# Side-chain edits in a minibinder against an N-acetyltransferase domain

The binder covers a surface of an N-acetyltransferase domain-containing protein that runs from a group of strands bearing acidic side chains, across a helix with aromatic and aliphatic residues, to the target's N-terminal segment. The binder has 80 residues and meets this surface mainly through its N-terminal loop and first helix.

Target sequence: MNFNIRLAQINDLEAVLAIFNREIETGTANWRNTQLSLAEYQQWYADLLQDNFPLYVAVETTRQRIAGFADYSAFRSLVGYKQTVEHSVFIHPDFARQGLGKKLMQQLISHAKQQQIHVMVAAIDAENIASIQLHERLGFKQCGYMPQVGQKFAQWRDLVLLQLILDDHAPLN

Starting binder: MRDFKDKKGGEPTAEELMLMMAMSAAQQAGLRATEEEAAEALKEMGWTKEKYDAFWKSKDPEEEDEAVAKKIKEVQERNA

Modelled complex:
Amino acid sequence: MNFNIRLAQINDLEAVLAIFNREIETGTANWRNTQLSLAEYQQWYADLLQDNFPLYVAVETTRQRIAGFADYSAFRSLVGYKQTVEHSVFIHPDFARQGLGKKLMQQLISHAKQQQIHVMVAAIDAENIASIQLHERLGFKQCGYMPQVGQKFAQWRDLVLLQLILDDHAPLN
Amino acid sequence: MRDFKDKKGGEPTAEELMLMMAMSAAQQAGLRATEEEAAEALKEMGWTKEKYDAFWKSKDPEEEDEAVAKKIKEVQERNA
């Protein structure tokens, strides 16, 4: 299968949301309990756009299906974090194990470098070994382990934090 | 896993959807636009709810994105 990575358009949001909501319902890559409406997801997208944060989609080229997506936004709200972002990546199960996670992350990393971001942070469920390994192959280093900080499916969930330092520049003024 | 903070709100208005389209077009063009700049550009181009609804039925939405982004850039340069 062939894939194209591009920035999302507003008409992509229904398909992107379907992937997001499936993970809420059945997975642990997202610790939300309730699905989002399209209106709620549109508002989230508007907030990303306002701050010039990216939402990338992977599009399967024959049927033009959304196969996955990735985004980043501010890690925390204080101004001292302005060069640090947290990202996420989700792959539709029908397109698993085709290298899309790597491709989407490479696109996010390229965008973050262009925006003079200094650190990218991944927050990953400790049981998601595949995602942790993917991030380590991309150069992320594990920097934290937080047992039982989350919960889903009536079980405590442990969080692994990984970070990638993108450059050796001094902070921007 | 990234934290996603919900915002309370109802269905977006047509004006909010047009603004999202314009901000998306700016991003596609590599511009960092404010909502105020995008709204000013849409107004100058004469965008209405009717034009927005027709846009999603058009056969060449990429061309409209480029036109919107160009107008946003003009607004930015004028206000700089």
């Amino acid at each position: 299968m062939n894939f194209n990575i591009r920035l999302a358009q507003i008409n992509d949001l229904e398909a992107v949301l379907a992937i997001f909501n499936r993970e809420i319902e059945t997975g642990t890559a997202n610790w939300r309990n309730t699905q989002l409406s399209l209106a709620e997801y549109q508002q989230w997208y508007a907030d990303l756009l306002q701050d010039n944060f990216p939402l990338y989609v992977a599009v399967e080229t024959t049927r033009q299906r959304i196969a996955g997506f990735a985004d980043y936004s501010a890690f925390r709200s204080l101004v001292g974090y302005k060069q640090t972002v947290e990202h996420s990546v989700f792959i539709h199960p029908d397109f698993a194990r085709q290298g899309l996670g790597k491709k989407l992350m490479q696109q996010l990393i390229s965008h973050a470098k262009q925006q003079q971001i200094h650190v990218m942070v991944a927050a990953i469920d400790a049981e998601n070994i595949a995602s942790i390994q993917l991030h380590e192959r991309l150069g992320f280093k594990q920097c934290g382990y937080m047992p039982q900080v989350g919960q889903k499916f009536a079980q405590w969930r442990d969080l692994v934090l990984l970070q990638l330092i993108l450059d050796d520049h001094a902070p921007l003024n | 896993m990234r934290d996603f903070k919900d915002k309370k709100g109802g269905e977006p208005t047509a004006e909010e959807l047009m603004l999202m389209m314009a901000m998306s077009a700016a991003q596609q063009a590599g511009l960092r636009a404010t909502e105020e700049e995008a709204a000013e550009a849409l107004k100058e181009m004469g965008w209405t709810k009717e034009k927005y609804d027709a846009f999603w039925k058009s056969k060449d939405p990429e061309e409209e994105d480029e036109a919107v982004a160009k107008k946003i850039k003009e607004v930015q340069e004028r206000n700089a």

All structures are computed, and every reported effect reflects a model's assessment of the interface rather than a measurement. Each step is compared with the parent sequence, the best design up to that point. Target residues are labelled as such, and all others belong to the binder.

## Step 1: M1K/R2K

M1K/R2K, at the start of the N-terminal loop, leaves predicted affinity about the same. M1 lies against target A29, N30, W31 and D125 and forms a backbone hydrogen bond with target A123, whereas K1 makes only glancing contact. K2 preserves the salt bridge to target D71, and a new one between K5 and target D47 may help offset the losses. The parent sequence is unchanged.

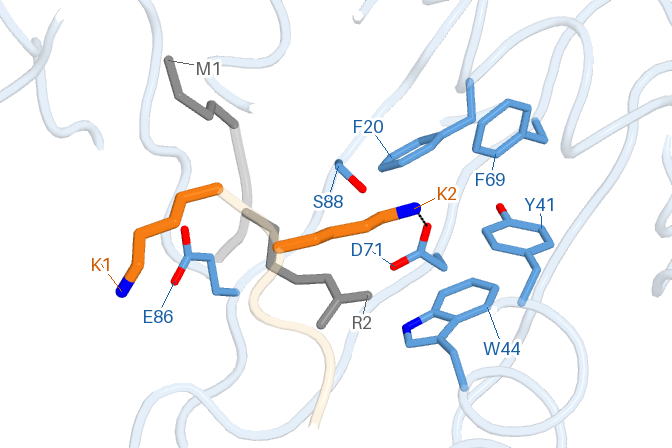
M1K/R2K near target F20, W44, D71 and E86, with old side chains in gray, new ones in orange and target residues in blue. Throughout, dashed lines are the polar contacts of just the one model drawn; the discussion ignores those that don't recur across predictions.

## Step 2: Q27V

With Q27V in helix 1, predicted affinity is far lower. Q27 rests on target L7 and L49 and hydrogen-bonds to the backbone of target F53. A valine side chain cannot make that bond, a plausible cause, although the variant cannot be placed reliably. The edit is dropped.

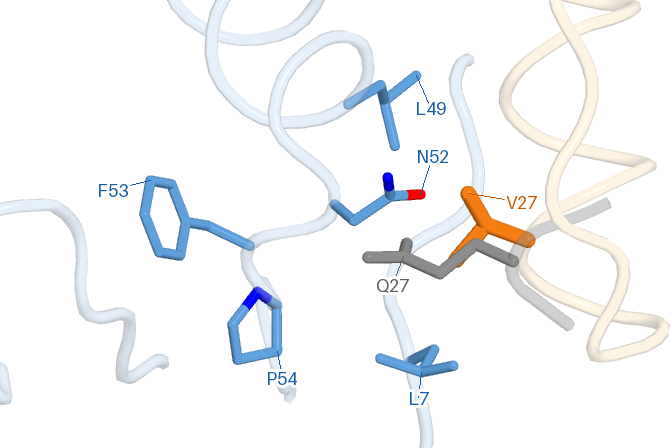
Q27V beside target L7, L49 and F53.

## Step 3: F4S/M20Q

F4S/M20Q is predicted to be severely damaging and is not kept. In the parent sequence, loop residue F4 contacts target L36 and W44, while M20 in helix 1 covers target I10, Q42 and A46. Both edits put polar groups at largely nonpolar contacts, but the new binding mode is uncertain and their effects cannot be separated.

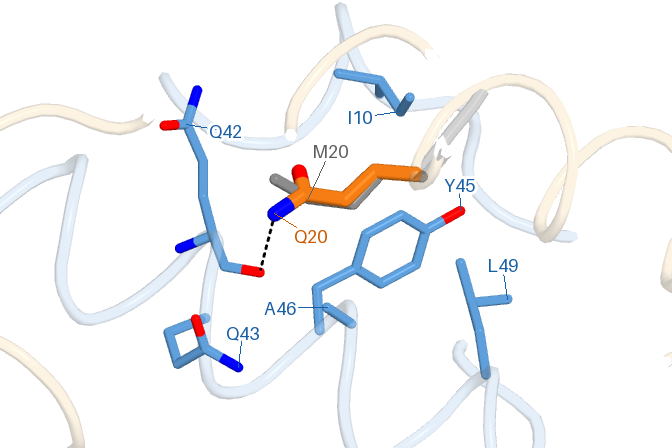
M20Q among target I10, Q42, Y45 and A46.

## Step 4: R2M/F4S

R2M/F4S is predicted to be tolerated, and the parent sequence stays. Neither new residue holds a steady contact, so the salt bridge to target D71 and the packing of F4 disappear. The contacts do not explain why this costs so little. The result suggests that F4S alone does not account for step 3.

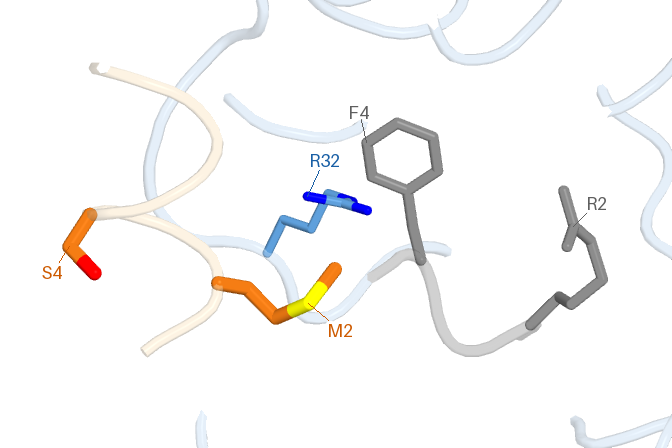
R2M/F4S with target R32, the old binder overlaid on the new pose.

## Step 5: D6P/F55Y

D6P/F55Y greatly increases predicted affinity, and both edits enter the parent sequence. Loop position 6 trades a salt bridge with target R32 for packing against target Q43 and W44. In helix 3, where F55 has no lasting contact, Y55 meets target I10 and forms a backbone hydrogen bond to target N11. Proline may also stiffen the loop, but either edit could supply the gain.

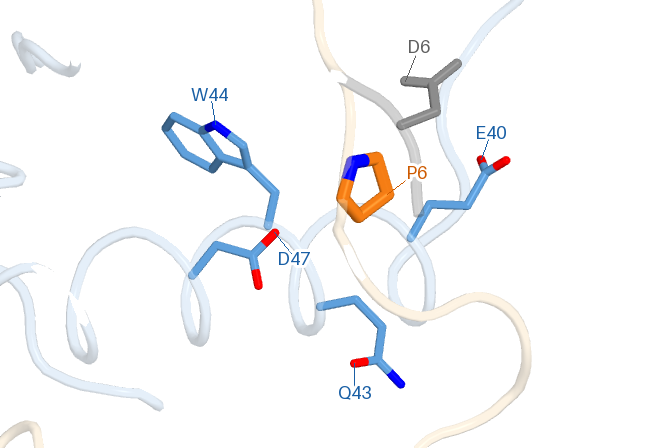
D6P near target Q43 and W44, the old binder superposed on the new pose.

## Step 6: S24L/Q27W

After S24L/Q27W in helix 1, computed binding goes down sharply. S24 hydrogen-bonds to target Y45 and the backbone of target A8, and Q27 to the backbone of target F53. The bulkier replacements probably disrupt these bonds and crowd the site, though no dependable structure is available to confirm it. Both are discarded.

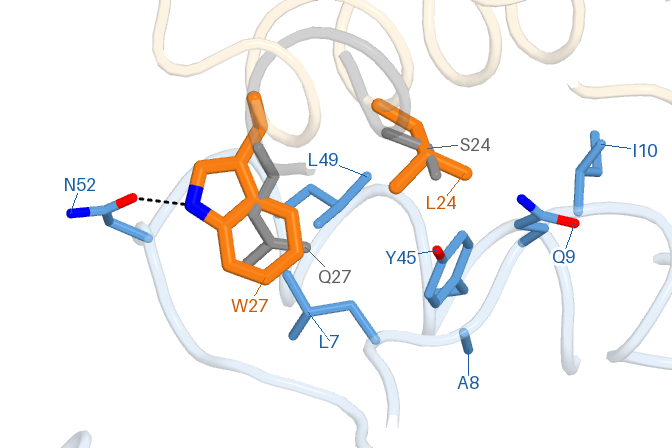
S24L/Q27W facing target L7, A8, Y45 and L49.

## Step 7: K8A

K8A, in the N-terminal loop, gives much lower predicted affinity and is dropped. K8 only grazes target Q43, and alanine makes no steady contact, so the local change does not explain the size of the effect. R2 also loses contacts with target D71, Y72 and S88, which may indicate a shifted loop.

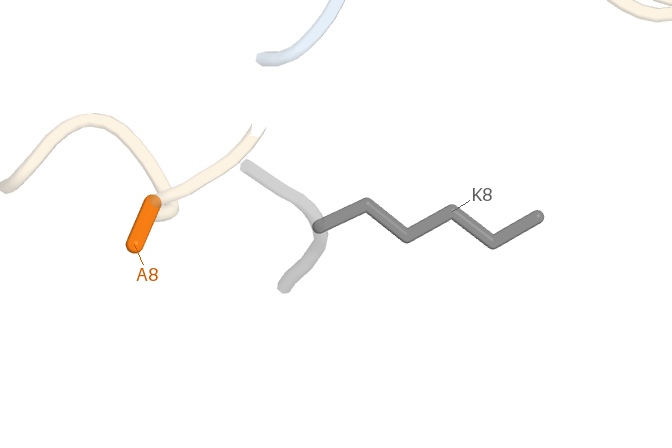
K8A with the old binder overlaid on the new pose and no target residue near enough to draw.

## Step 8: W56Y

W56Y in helix 3 is predicted to be advantageous. Tyrosine retains tryptophan's packing against target I10 and N11 and adds a hydrogen bond to target E14, while Y52 also comes against target I10. A ring tipped with a hydroxyl appears to suit this nonpolar patch with its acidic neighbour. The edit is carried forward.

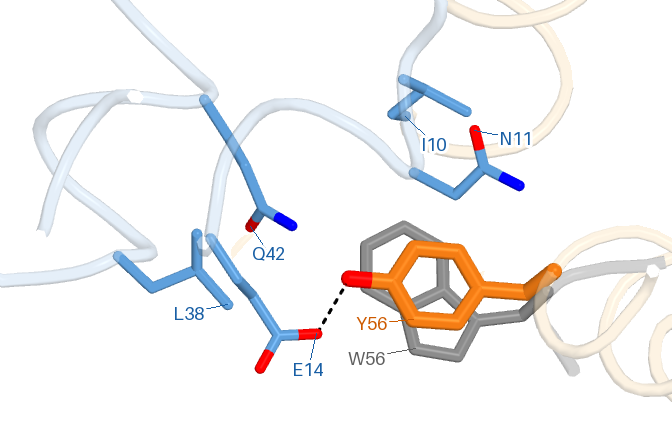
W56Y beside target I10, N11 and E14.

## Step 9: P6K

With P6K, predicted affinity decreases. Lysine forms a salt bridge with target E40 but gives up proline's contacts with target Q43 and W44. Compact packing or loop rigidity seems to be worth more here than an ion pair, and P6 stays.

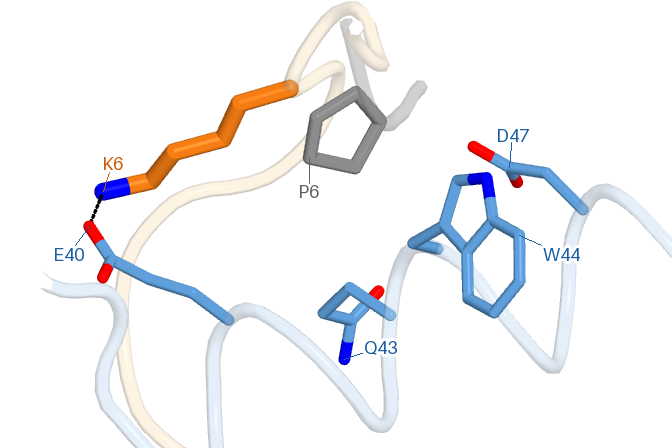
P6K near target E40, Q43 and W44.

## Step 10: K8G/E11R

The loop edits K8G/E11R lower predicted affinity and are not retained. G8 loses the light contact with target Q43, and R11, like E11, merely brushes target A39. Further away, R2 loses hydrogen bonds to the backbone of target D71 and E86. Either glycine's flexibility or the charge reversal could unsettle the loop.

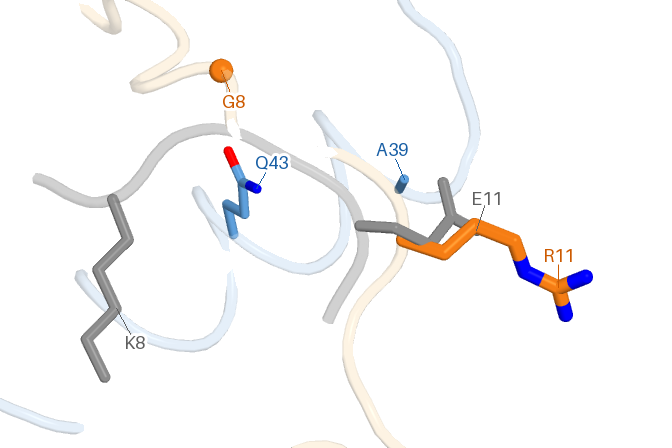
K8G/E11R with target A39 and Q43.

## Step 11: M1V/P6L

M1V/P6L is predicted to be damaging, so the parent sequence stands. V1 keeps the backbone bond to target A123 but lacks methionine's reach to target N30, I124 and D125. L6 still touches target W44 and exchanges target Q43 for target E40. Reduced packing at the terminus, a looser loop or both may be responsible.

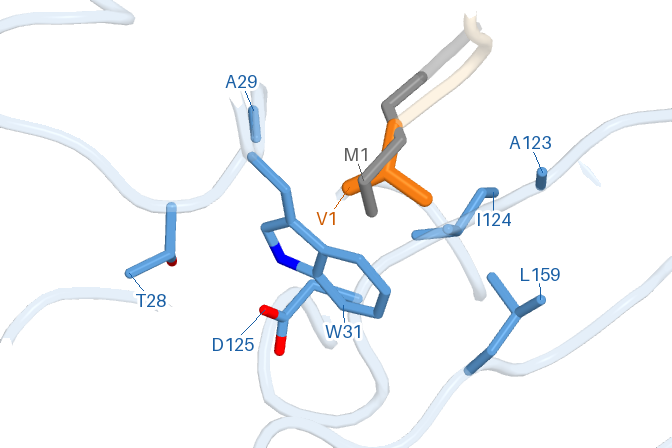
M1V among target A29, W31, A123 and D125.

## Step 12: R2I/S58G

For R2I/S58G, computed binding goes down. Isoleucine lies against target E86, H87 and S88 without arginine's hydrogen bonds or its salt bridge to target D71. In the loop after helix 3, G58 loses the backbone hydrogen bond to target N11. Since earlier variants tolerate replacing R2, the loss cannot simply be assigned to it. Neither edit is kept.

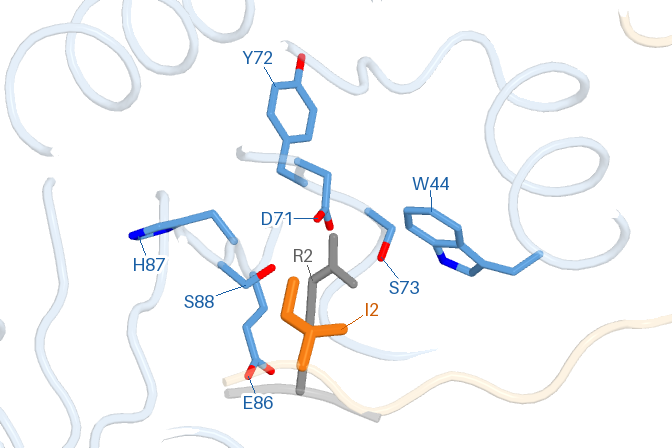
R2I against target D71, E86, H87 and S88.

## Step 13: Q27I

Q27I decreases predicted affinity and is set aside. Isoleucine contacts target L49 but loses glutamine's packing with target L7 and its bond to the backbone of target F53. Together with Q27V, this suggests that a branched nonpolar group is a poor substitute for the amide.

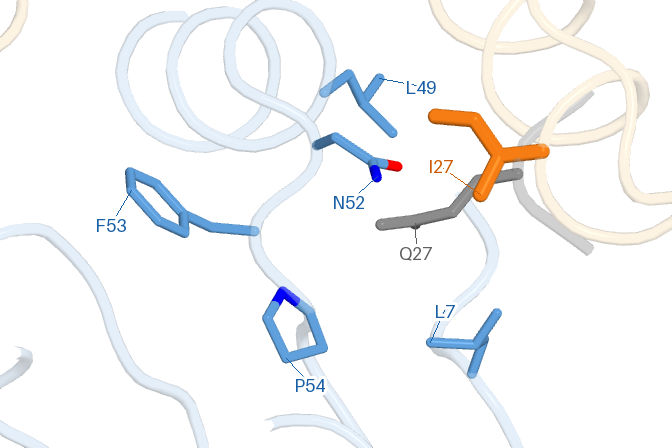
Q27I beside target L7, L49 and F53.

## Step 14: M20I/P61N

With M20I/P61N, predicted affinity is higher, and both edits join the parent sequence. I20 keeps contact with target I10 and A46 and meets target Y45 in place of target Q42. Loop position 61 leaves target Q9 and only skims target N11. Better nonpolar packing by I20 is plausible, but no variant isolates it.

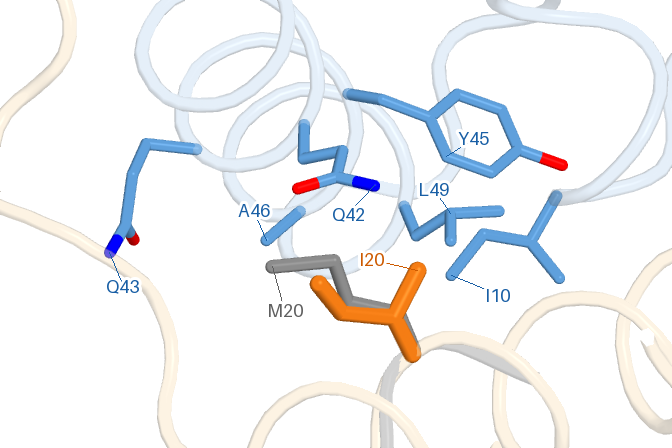
M20I among target I10, Y45 and A46.

## Step 15: S24A

S24A has little effect on computed binding, and the parent sequence keeps serine. Alanine still fits against target Y45 and L49 but lacks the hydrogen bonds to target A8 and Y45. Small size may therefore matter more here than the hydroxyl.

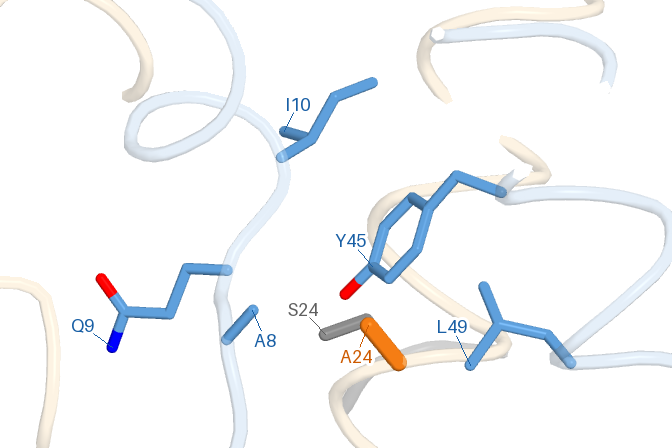
S24A near target A8, Y45 and L49.

## The resulting design and the target's preferences

The best design carries D6P/M20I/F55Y/W56Y/P61N. Its predicted affinity is far higher than that of the starting binder, and its interface is modelled with confidence.

Final binder: MRDFKPKKGGEPTAEELMLIMAMSAAQQAGLRATEEEAAEALKEMGWTKEKYDAYYKSKDNEEEDEAVAKKIKEVQERNA

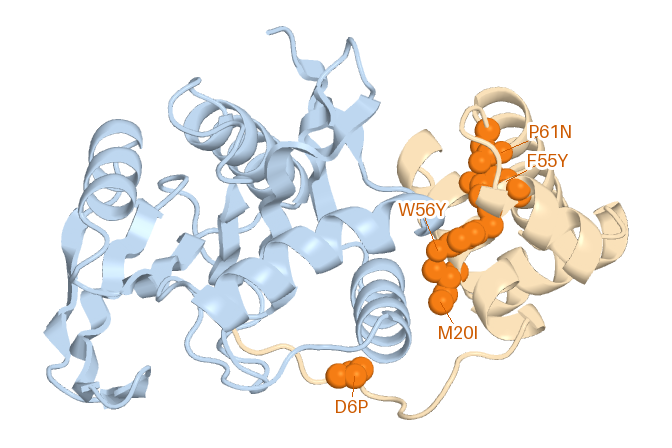
The final complex, with the target in pale blue, the binder in pale orange and side chains that differ from the start as orange spheres.

Along helix 1, the predictions favor a nonpolar residue at position 20 against target I10 and Y45, a small one at 24, and glutamine at 27 to bond with the backbone of target F53. In helix 3 they favor tyrosine at 56, which covers target I10 and reaches target E14. Y55 and N61 arrive only alongside other edits and make no firm contact in the final model.

In the N-terminal loop, the predictions favor proline at 6 against target Q43 and W44, and lysine at 8 despite its modest contact. M1, R2 and F4 make extensive contacts, but some paired replacements are tolerated in the starting binder, so the need for them is less certain. The changes to avoid, on these predictions, are branched nonpolar residues at 27, added bulk at 24 and 27 together, polar residues at 4 and 20 together, lysine in place of P6, and truncation of K8.